# Editing a minibinder against NADH dehydrogenase

The target is an NADH dehydrogenase from Eubacteriales, possibly just one domain of it. The site is a largely helical surface with a hydrophobic patch bordered by polar and charged residues.

Target sequence: MDIDKIASSSSLITPELEGQMQGVFEKLEGEAGLVCVIDPEDAVSVEMAELVRHISGLTGKLSCRIYDKTEAEEKAPELDTSLLPVTGLYRQEQYAGISFHGVTGGKEMNSLIFAIYNVAGPGQELEKRMKKKLDKLTHKSEIKIFVSLSCHHCAQQVITCQKMAAECPVLEARMIDARLYPELVEKYKIERIPMTIINEKEVLLGNKNMDEIYQILRAYK

Starting binder, 64 residues: MSSEELDDEIQQLLLPILAVGGGKKIWKKHEEATKIKTPEGKKKIIEELKKLYEEYKAKKEKKQ

Predicted complex (target, then binder):
């Protein structure tokens, strides 16, 4: 499929949800870019590209760029294109350390909206003590959050980790739809979600608060 | 309701409140929710979030 022919509207966005997004986006203070890397022959990829185009069209403060894998190697090297579709958030041209592997429908729609709000809006309020803790982190760390779209509480874990990444340049937080990538389910022995993997080593099951996640991250120097 | 259904309802309430300008108030409640393990505590959080939604929805309508 030609990328230029991908629709700018998504069936995942009801009129009610669209109105809520517009209300949130009225509060944006800066600009953000949504970069979506796809396989144009994959229906799941096209569905995410449609979602990203729809959302970015709701405000002039959001931009949208859709690439195939070859283009992304040059134009968005920060994104892991071995797991498509992948969507990353950028402040201007700088990667914010926030990405989504899959389609952020269902329960994960909030995760995408809140990530935008944290990157380009006022953001979730963060206690001063926690901000000071995050500012002390110096080790580049990667957080993978494995979810499914029917999971009742997975978005909470994604939002927590991605808020930390929005506040801390050395952190990257990736939401990964476990149903799309069976090789990762096997590799990490994923039996329960949400499952959080930090630096390919630390395994957290269920929802964890920022202090719990920070205690793991602080061990890295 | 199951613990998972209560968590889902809490999560679903955050967006409407944010959309009507209640963002300053919801984050403390959201953080509390991440620490609550009992159904009774979660139901209390849900009730508080619904009150916040109505408060901020009314404020937004008066400004328009």
């Amino acid at each position: 499929m030609d990328i230029d022919k991908i629709a700018s509207s998504s069936s995942l966005i009801t009129p009610e949800l669209e109105g809520q997004m517009q209300g949130v986006f009225e509060k944006l203070e800066g600009e953000a870019g949504l970069v979506c890397v796809i396989d144009p022959e994959d229906a799941v990829s096209v569905e995410m590209a449609e979602l990203v185009r729809h959302i970015s069209g709701l405000t002039g403060k959001l931009s949208c760029r859709i690439y195939d894998k070859t283009e992304a190697e040059e134009k968005a090297p920060e994104l892991d294109t071995s797991l498509l579709p992948v969507t990353g958030l950028y402040r201007q041209e700088q990667y914010a350390g926030i990405s989504f592997h899959g389609v952020t429908g269902g329960k994960e729609m909030n995760s995408l909206i809140f990530a935008i709000y944290n990157v380009a809006g006022p953001g979730q309020e963060l206690e001063k003590r926690m901000k000071k803790k995050l500012d002390k982190l110096t080790h580049k760390s990667e957080i993978k959050i494995f979810v499914s779209l029917s999971c009742h509480h997975c978005a909470q874990q994604v939002i927590t980790c991605q808020k930390m990444a929005a506040e801390c340049p050395v952190l990257e937080a990736r939401m990964i739809d476990a149903r799309l990538y069976p090789e990762l389910v096997e590799k990490y022995k994923i039996e329960r979600i949400p499952m959080t993997i930090i630096n390919e080593k630390e395994v957290l099951l269920g929802n964890k608060n920022m202090d719990e996640i920070y205690q793991i991250l602080r061990a890295y120097k | 309701m199951s613990s998972e259904e209560l968590d889902d309802e809490i999560q679903q309430l955050l967006l409407p409140i944010l959309a009507v300008g209640g963002g300053k108030k919801i984050w403390k409640k959201h953080e509390e929710a991440t620490k609550i393990k009992t159904p009774e505590g979660k139901k209390k959080i849900i009730e508080e979030l619904k009150k916040l939604y109505e408060e901020y929805k009314a404020k937004k309508e008066k400004k328009q």

Binder L14, L15, L18 and W27 cover the patch, which includes target V24, I113, F114 and Y117. At its edge, binder D8 forms a salt bridge with target K107.

All structures and binding outcomes here are computed, not measured. Each step edits the parent sequence, meaning the best design so far, and is compared with it.

## Step 1: E to D at position 4, T to I at 34, K to R at 35

This variant is predicted to bind more tightly and becomes the parent sequence. In helix 1, the shorter position 4 moves from target H153 to H152. In helix 2, position 34 leaves target Q156 for N207, K208 and N209, while position 35 loses its faint touch on target N209. Binder E31 also no longer sits near the like-charged target E127. Better packing and less repulsion may both help, but no edit is isolated.

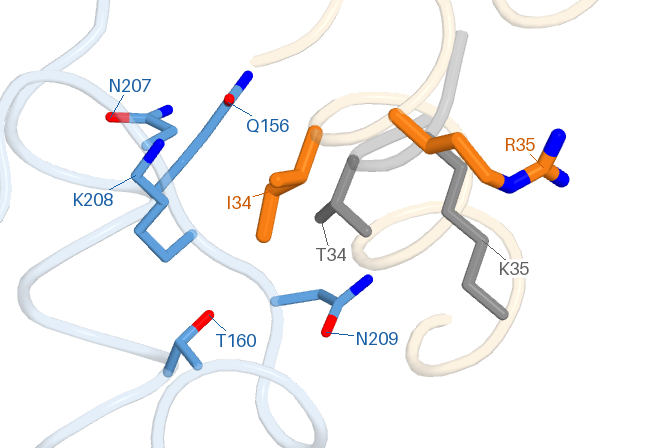
T to I at 34 and K to R at 35 near target Q156 and N207 to N209, with old side chains gray, new ones orange and target residues blue. Only one of the repeated predictions is pictured each time, with dashes for its possible hydrogen bonds; the text follows the consensus of the predictions, so the two can differ.

## Step 2: I to K at position 26

Predicted binding is far weaker, and no reliable pose emerges. Binder I26, in a loop, rests against target F114. Lysine probably brings a charge into a greasy spot without a partner to offset it.

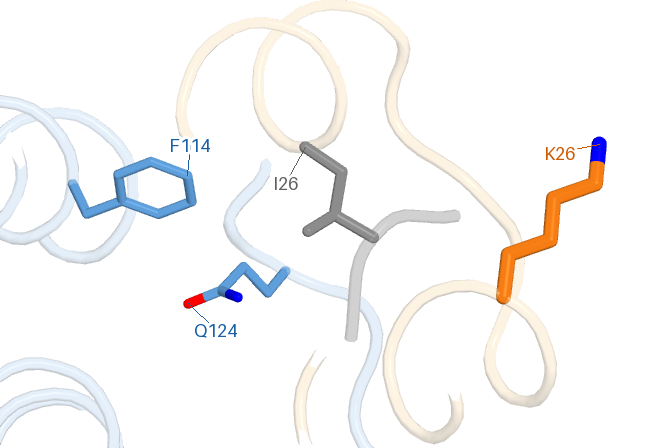
I to K at 26, overlaid on the parent pose near target F114 and Q124.

## Step 3: A to E at position 19

The design is predicted to bind much more weakly. This helix 1 position touches target Q20 and G23 both before and after, so the contacts give no clear cause. A long, charged side chain may fit poorly so close to the target helix.

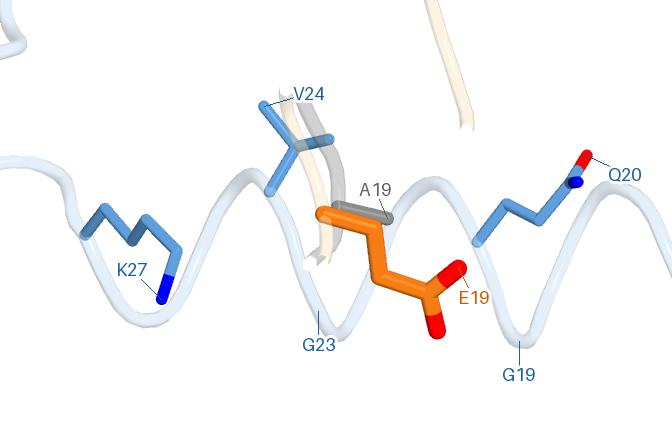
A to E at 19 beside target Q20, G23 and V24.

## Step 4: L to D at position 18, K to Y at 24, W to K at 27

Together these are predicted to bind far more weakly, with no dependable pose. In the parent sequence, L18 covers target V24, F114 and Y117, loop residue K24 meets target P122, and W27 lies against target Q124, T160, K163 and M210. Turning two hydrophobic anchors into charges is a likely cause.

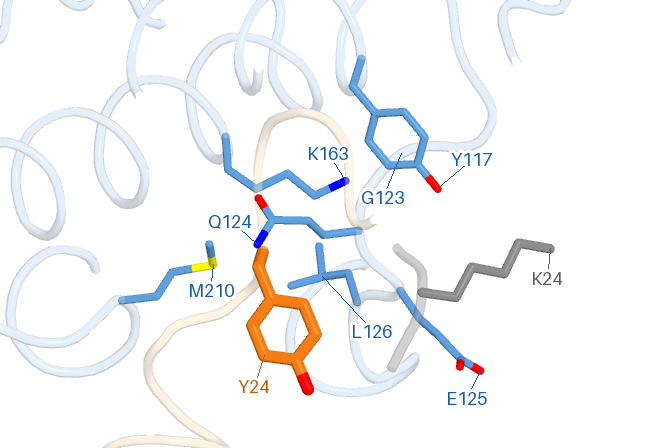
K to Y at 24, overlaid on the parent pose near target Y117 and G123 to L126.

## Step 5: D to F at position 7, I to L at 10, Q to V at 11

Much weaker binding is predicted. Binder F7 touches target H152, H153 and Q156 but cannot keep aspartate's hydrogen bond to H153. Positions 10 and 11 lose touch with target Q156, though the backbone hydrogen bond from position 11 to target N110 survives. The pose shifts, loosening binder I26 and W27.

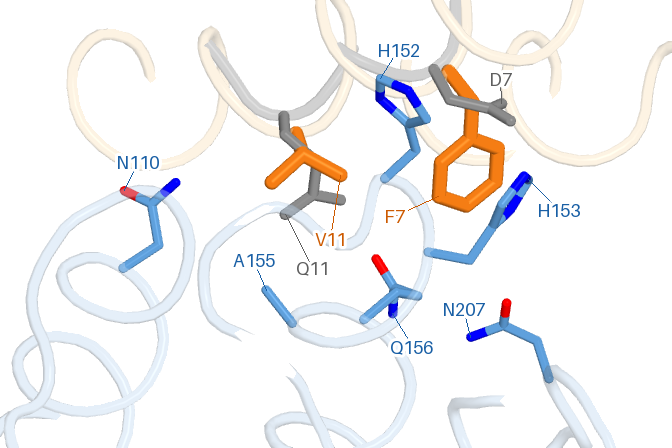
D to F at 7 and Q to V at 11 near target N110, H152, H153 and Q156.

## Step 6: L to F at position 15

This single edit is predicted to bind far more weakly, leaving the pose uncertain. Binder L15 fits against target Q20 and I113. Phenylalanine is also hydrophobic, so its bulky, rigid ring is the likely problem.

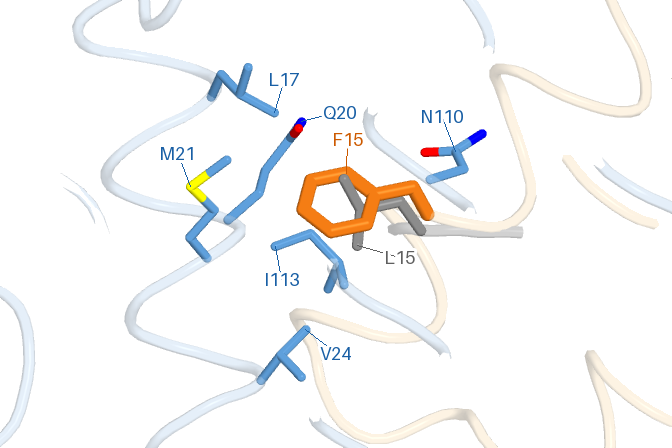
L to F at 15 near target Q20, N110 and I113.

## Step 7: L to I at position 14

The isoleucine variant is predicted to bind more weakly. It still meets target F114, but the pose shifts, and binder W27 trades target T160 for F114 and Y117. Branching next to the backbone may change how helix 1 settles.

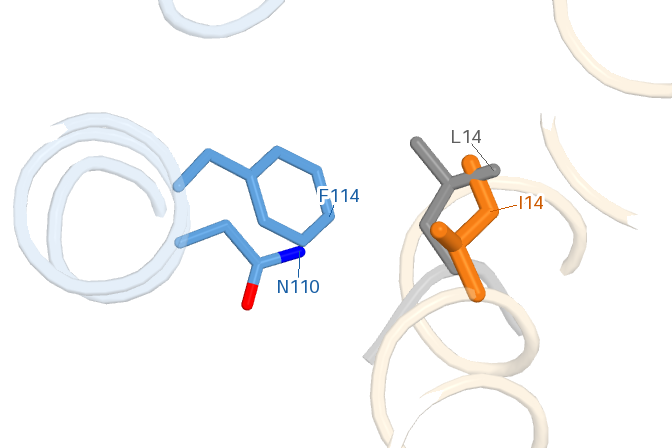
L to I at 14 beside target N110 and F114.

## Step 8: L to N at position 15, A to V at 19, A to V at 33

Binding is predicted to be much weaker, without a trustworthy pose. Asparagine removes hydrophobic surface that faced target I113, while valine could crowd target Q20 and G23. Binder A33 only grazed target Q156. The separate effects are unknown.

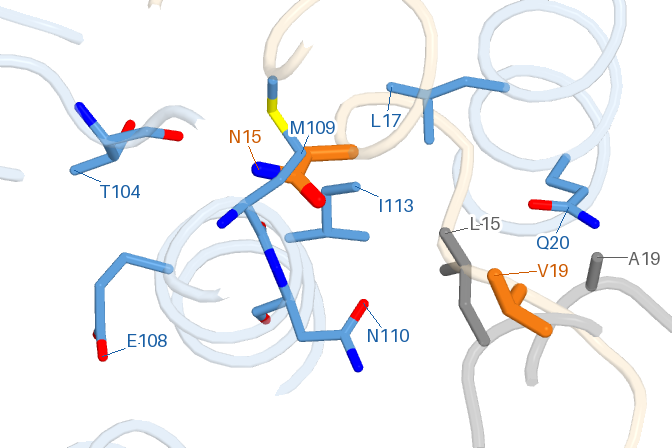
L to N at 15 and A to V at 19, overlaid on the parent pose near target Q20 and I113.

## Step 9: L to F at position 18

Here the binder is predicted to bind far more weakly. The ring meets the same target V24, F114 and Y117 as leucine. Helix 1 gains contacts with target N110, while helix 2 loses the packing of W27 on target T160 and the hydrogen bond from H30 to the target Q156 backbone. These losses may matter, but the cause is unclear.

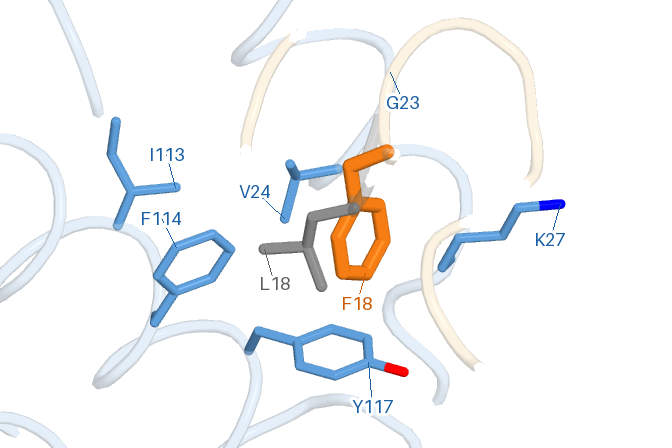
L to F at 18 among target V24, F114 and Y117.

## Step 10: D to L at position 7, A to R at 19, K to N at 60

The prediction is much weaker binding. Binder L7 touches target H153 without the former hydrogen bond, and R19 keeps target G23 but loses Q20. In helix 3, position 60 swaps a salt bridge with target E26 for a hydrogen bond to target K27. Any of these could contribute.

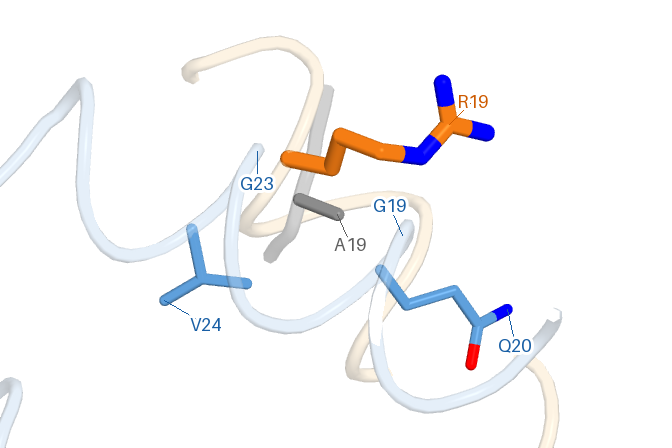
A to R at 19 near target Q20, G23 and V24.

## Step 11: I to K at position 26, K to E at 28, E to M at 31

This combination is predicted to bind far more weakly. The pose shifts, and position 26 leaves target F114. Binder E28, where lysine had no stable contact, grazes the like-charged target E125. Position 31 exchanges faint contacts around target T160 for one with Q156. Step 2 suggests that K26 alone could account for the drop.

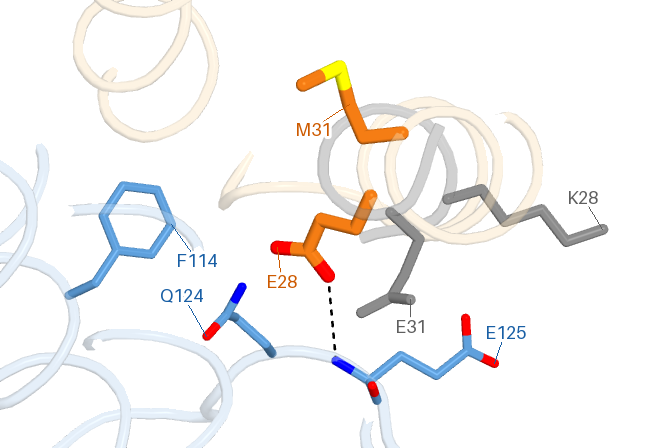
K to E at 28 and E to M at 31 near target Q124 and E125, with the old binder overlaid on the new pose.

## Step 12: D to E at position 7, D to E at 8, Q to R at 11, L to E at 18

Predicted binding weakens greatly, and no pose is convincing. The first three positions held target H153, K107, H152 and N110 through polar contacts that longer side chains could misalign. Binder E18 also puts a charge where leucine covered the hydrophobic patch.

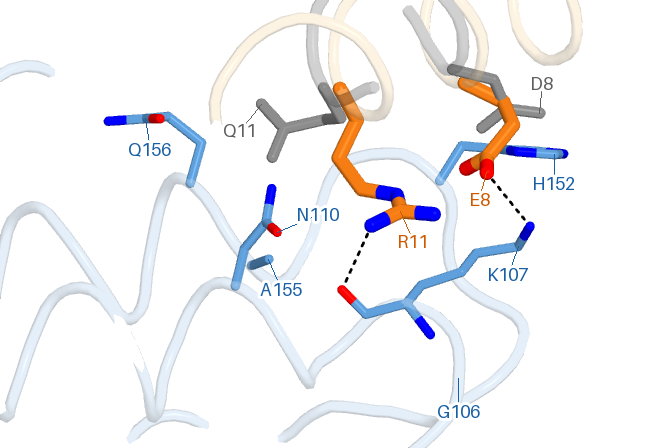
D to E at 8 and Q to R at 11 near target K107, N110 and H152.

## Step 13: D to S at position 7, L to D at 14, L to V at 18, A to N at 19

The result is predicted to bind much more weakly, with no settled pose. Both leucines that met target F114 give way, one to a charge and one to a shorter side chain, plausibly stripping the patch of cover. The edits also disturb positions facing target H153 and Q20.

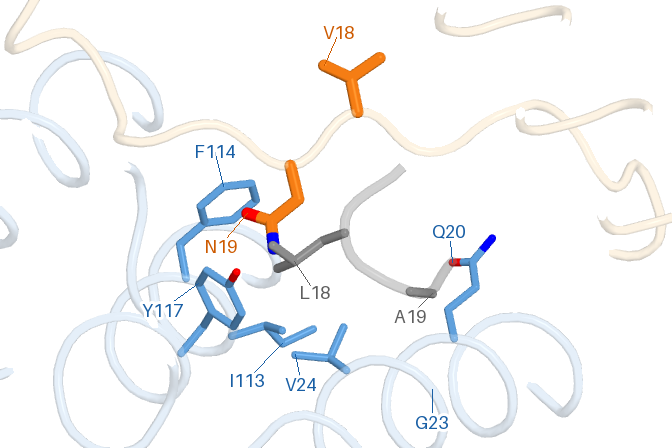
L to V at 18 and A to N at 19, overlaid on the parent pose near target Q20, V24 and F114.

## Step 14: P to L at position 16

With leucine, the design is predicted to bind more tightly, and it becomes the parent sequence. Proline only brushed target Q20, whereas leucine packs against it. Leucine also has the backbone NH that proline lacks, which may steady helix 1. Elsewhere, binder H30 gains a hydrogen bond to target T160.

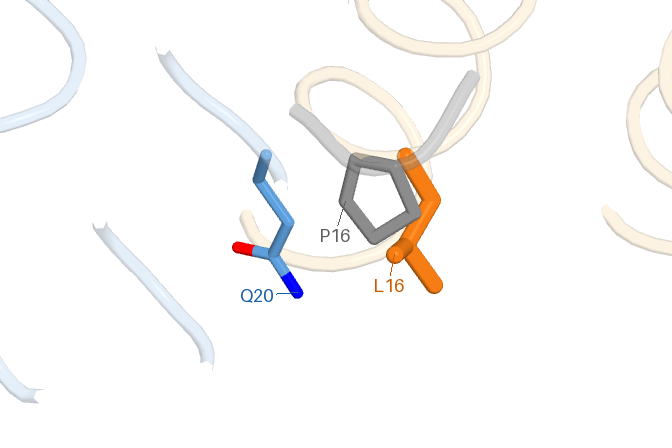
P to L at 16 beside target Q20.

## Step 15: D to E at position 7, Q to W at 12, A to G at 19, K to N at 24

These edits are predicted to bind far more weakly. Binder E7 adds a hydrogen bond to target Q156, and W12 reaches target E16 and Q20. However, G19 retains only faint contacts around target Q20, and position 24 loses its packing on target P122 and its backbone hydrogen bond with target E125. Glycine may also loosen the helix, so added contacts need not mean a better design.

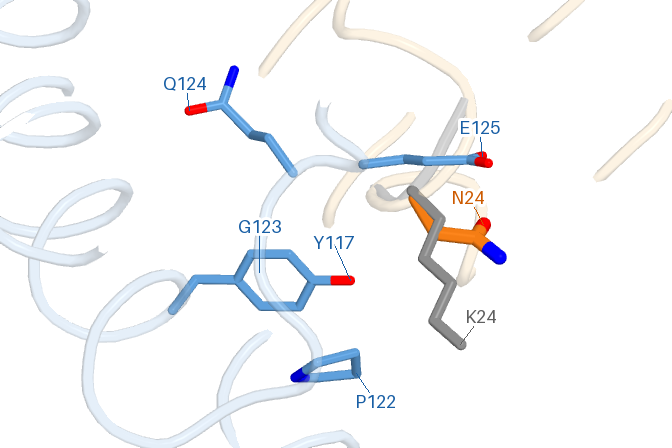
K to N at 24 near target P122 and E125.

## Step 16: L to Q at position 14, L to Y at 18, W to F at 27, H to F at 30

Tighter binding is predicted, and all four edits are kept. Binder Q14 stays against target F114 and adds hydrogen bonds to target Q124 and Q156. Binder Y18 keeps target F114 and Y117, trading V24 for Q124. Binder F27 fills much of tryptophan's place and adds target I159. Position 30 loses its hydrogen bonds and I26 leaves target F114, but binder K25, E31 and E32 gain hydrogen bonds to target E125, T160 and N209, respectively.

The contrast with step 9 could reflect tyrosine's hydroxyl or its changed neighbors. No single edit can take the credit.

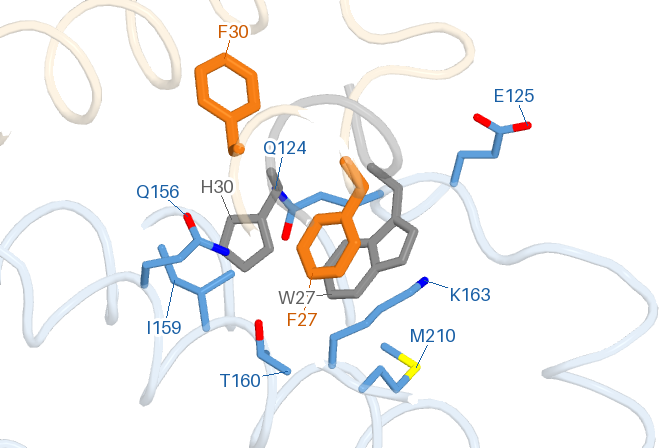
W to F at 27 and H to F at 30 near target Q124, Q156, I159, T160 and M210.

## What the predictions favor

The best design carries the edits from steps 1, 14 and 16. It is predicted to bind far more tightly than the start, with a confidently modelled interface.

Final sequence: MSSDELDDEIQQLQLLIYAVGGGKKIFKKFEEAIRIKTPEGKKKIIEELKKLYEEYKAKKEKKQ

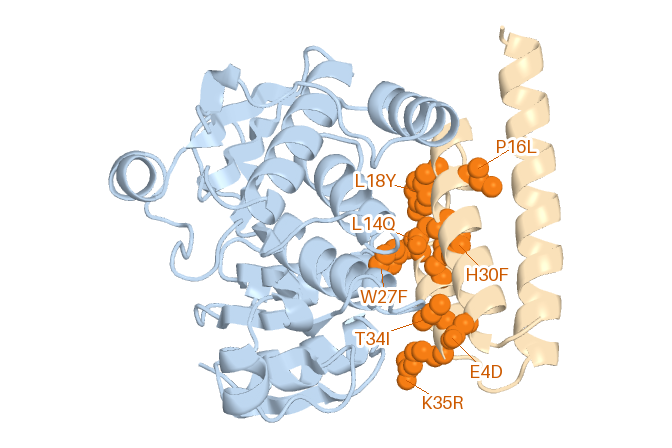
The final complex, with the target pale blue, the binder pale orange and changed side chains as orange spheres.

The predictions favor a hydrophobic center: binder L15 against target I113, Y18 over target F114 and Y117, and F27 against target I159 and M210. They favor leucine at 16 and alanine at 19 beside target Q20, and accept glutamine at 14, where it can both pack and hydrogen bond.

Around this center, the final model pairs binder D7 with target H153 and binder Q11 with target N110, and packs binder I34 against target N207. Binder D8, K28, R35 and K60 form salt bridges with target K107, E127, E212 and E26, respectively.

The predictions disfavor lysine at 26, glutamate at 19 and, less firmly because other edits came along, charges at 14, 18 and 27. Shape matters too: phenylalanine at 15 or 18 and isoleucine at 14 each weaken predicted binding alone, so one hydrophobic residue cannot simply stand in for another.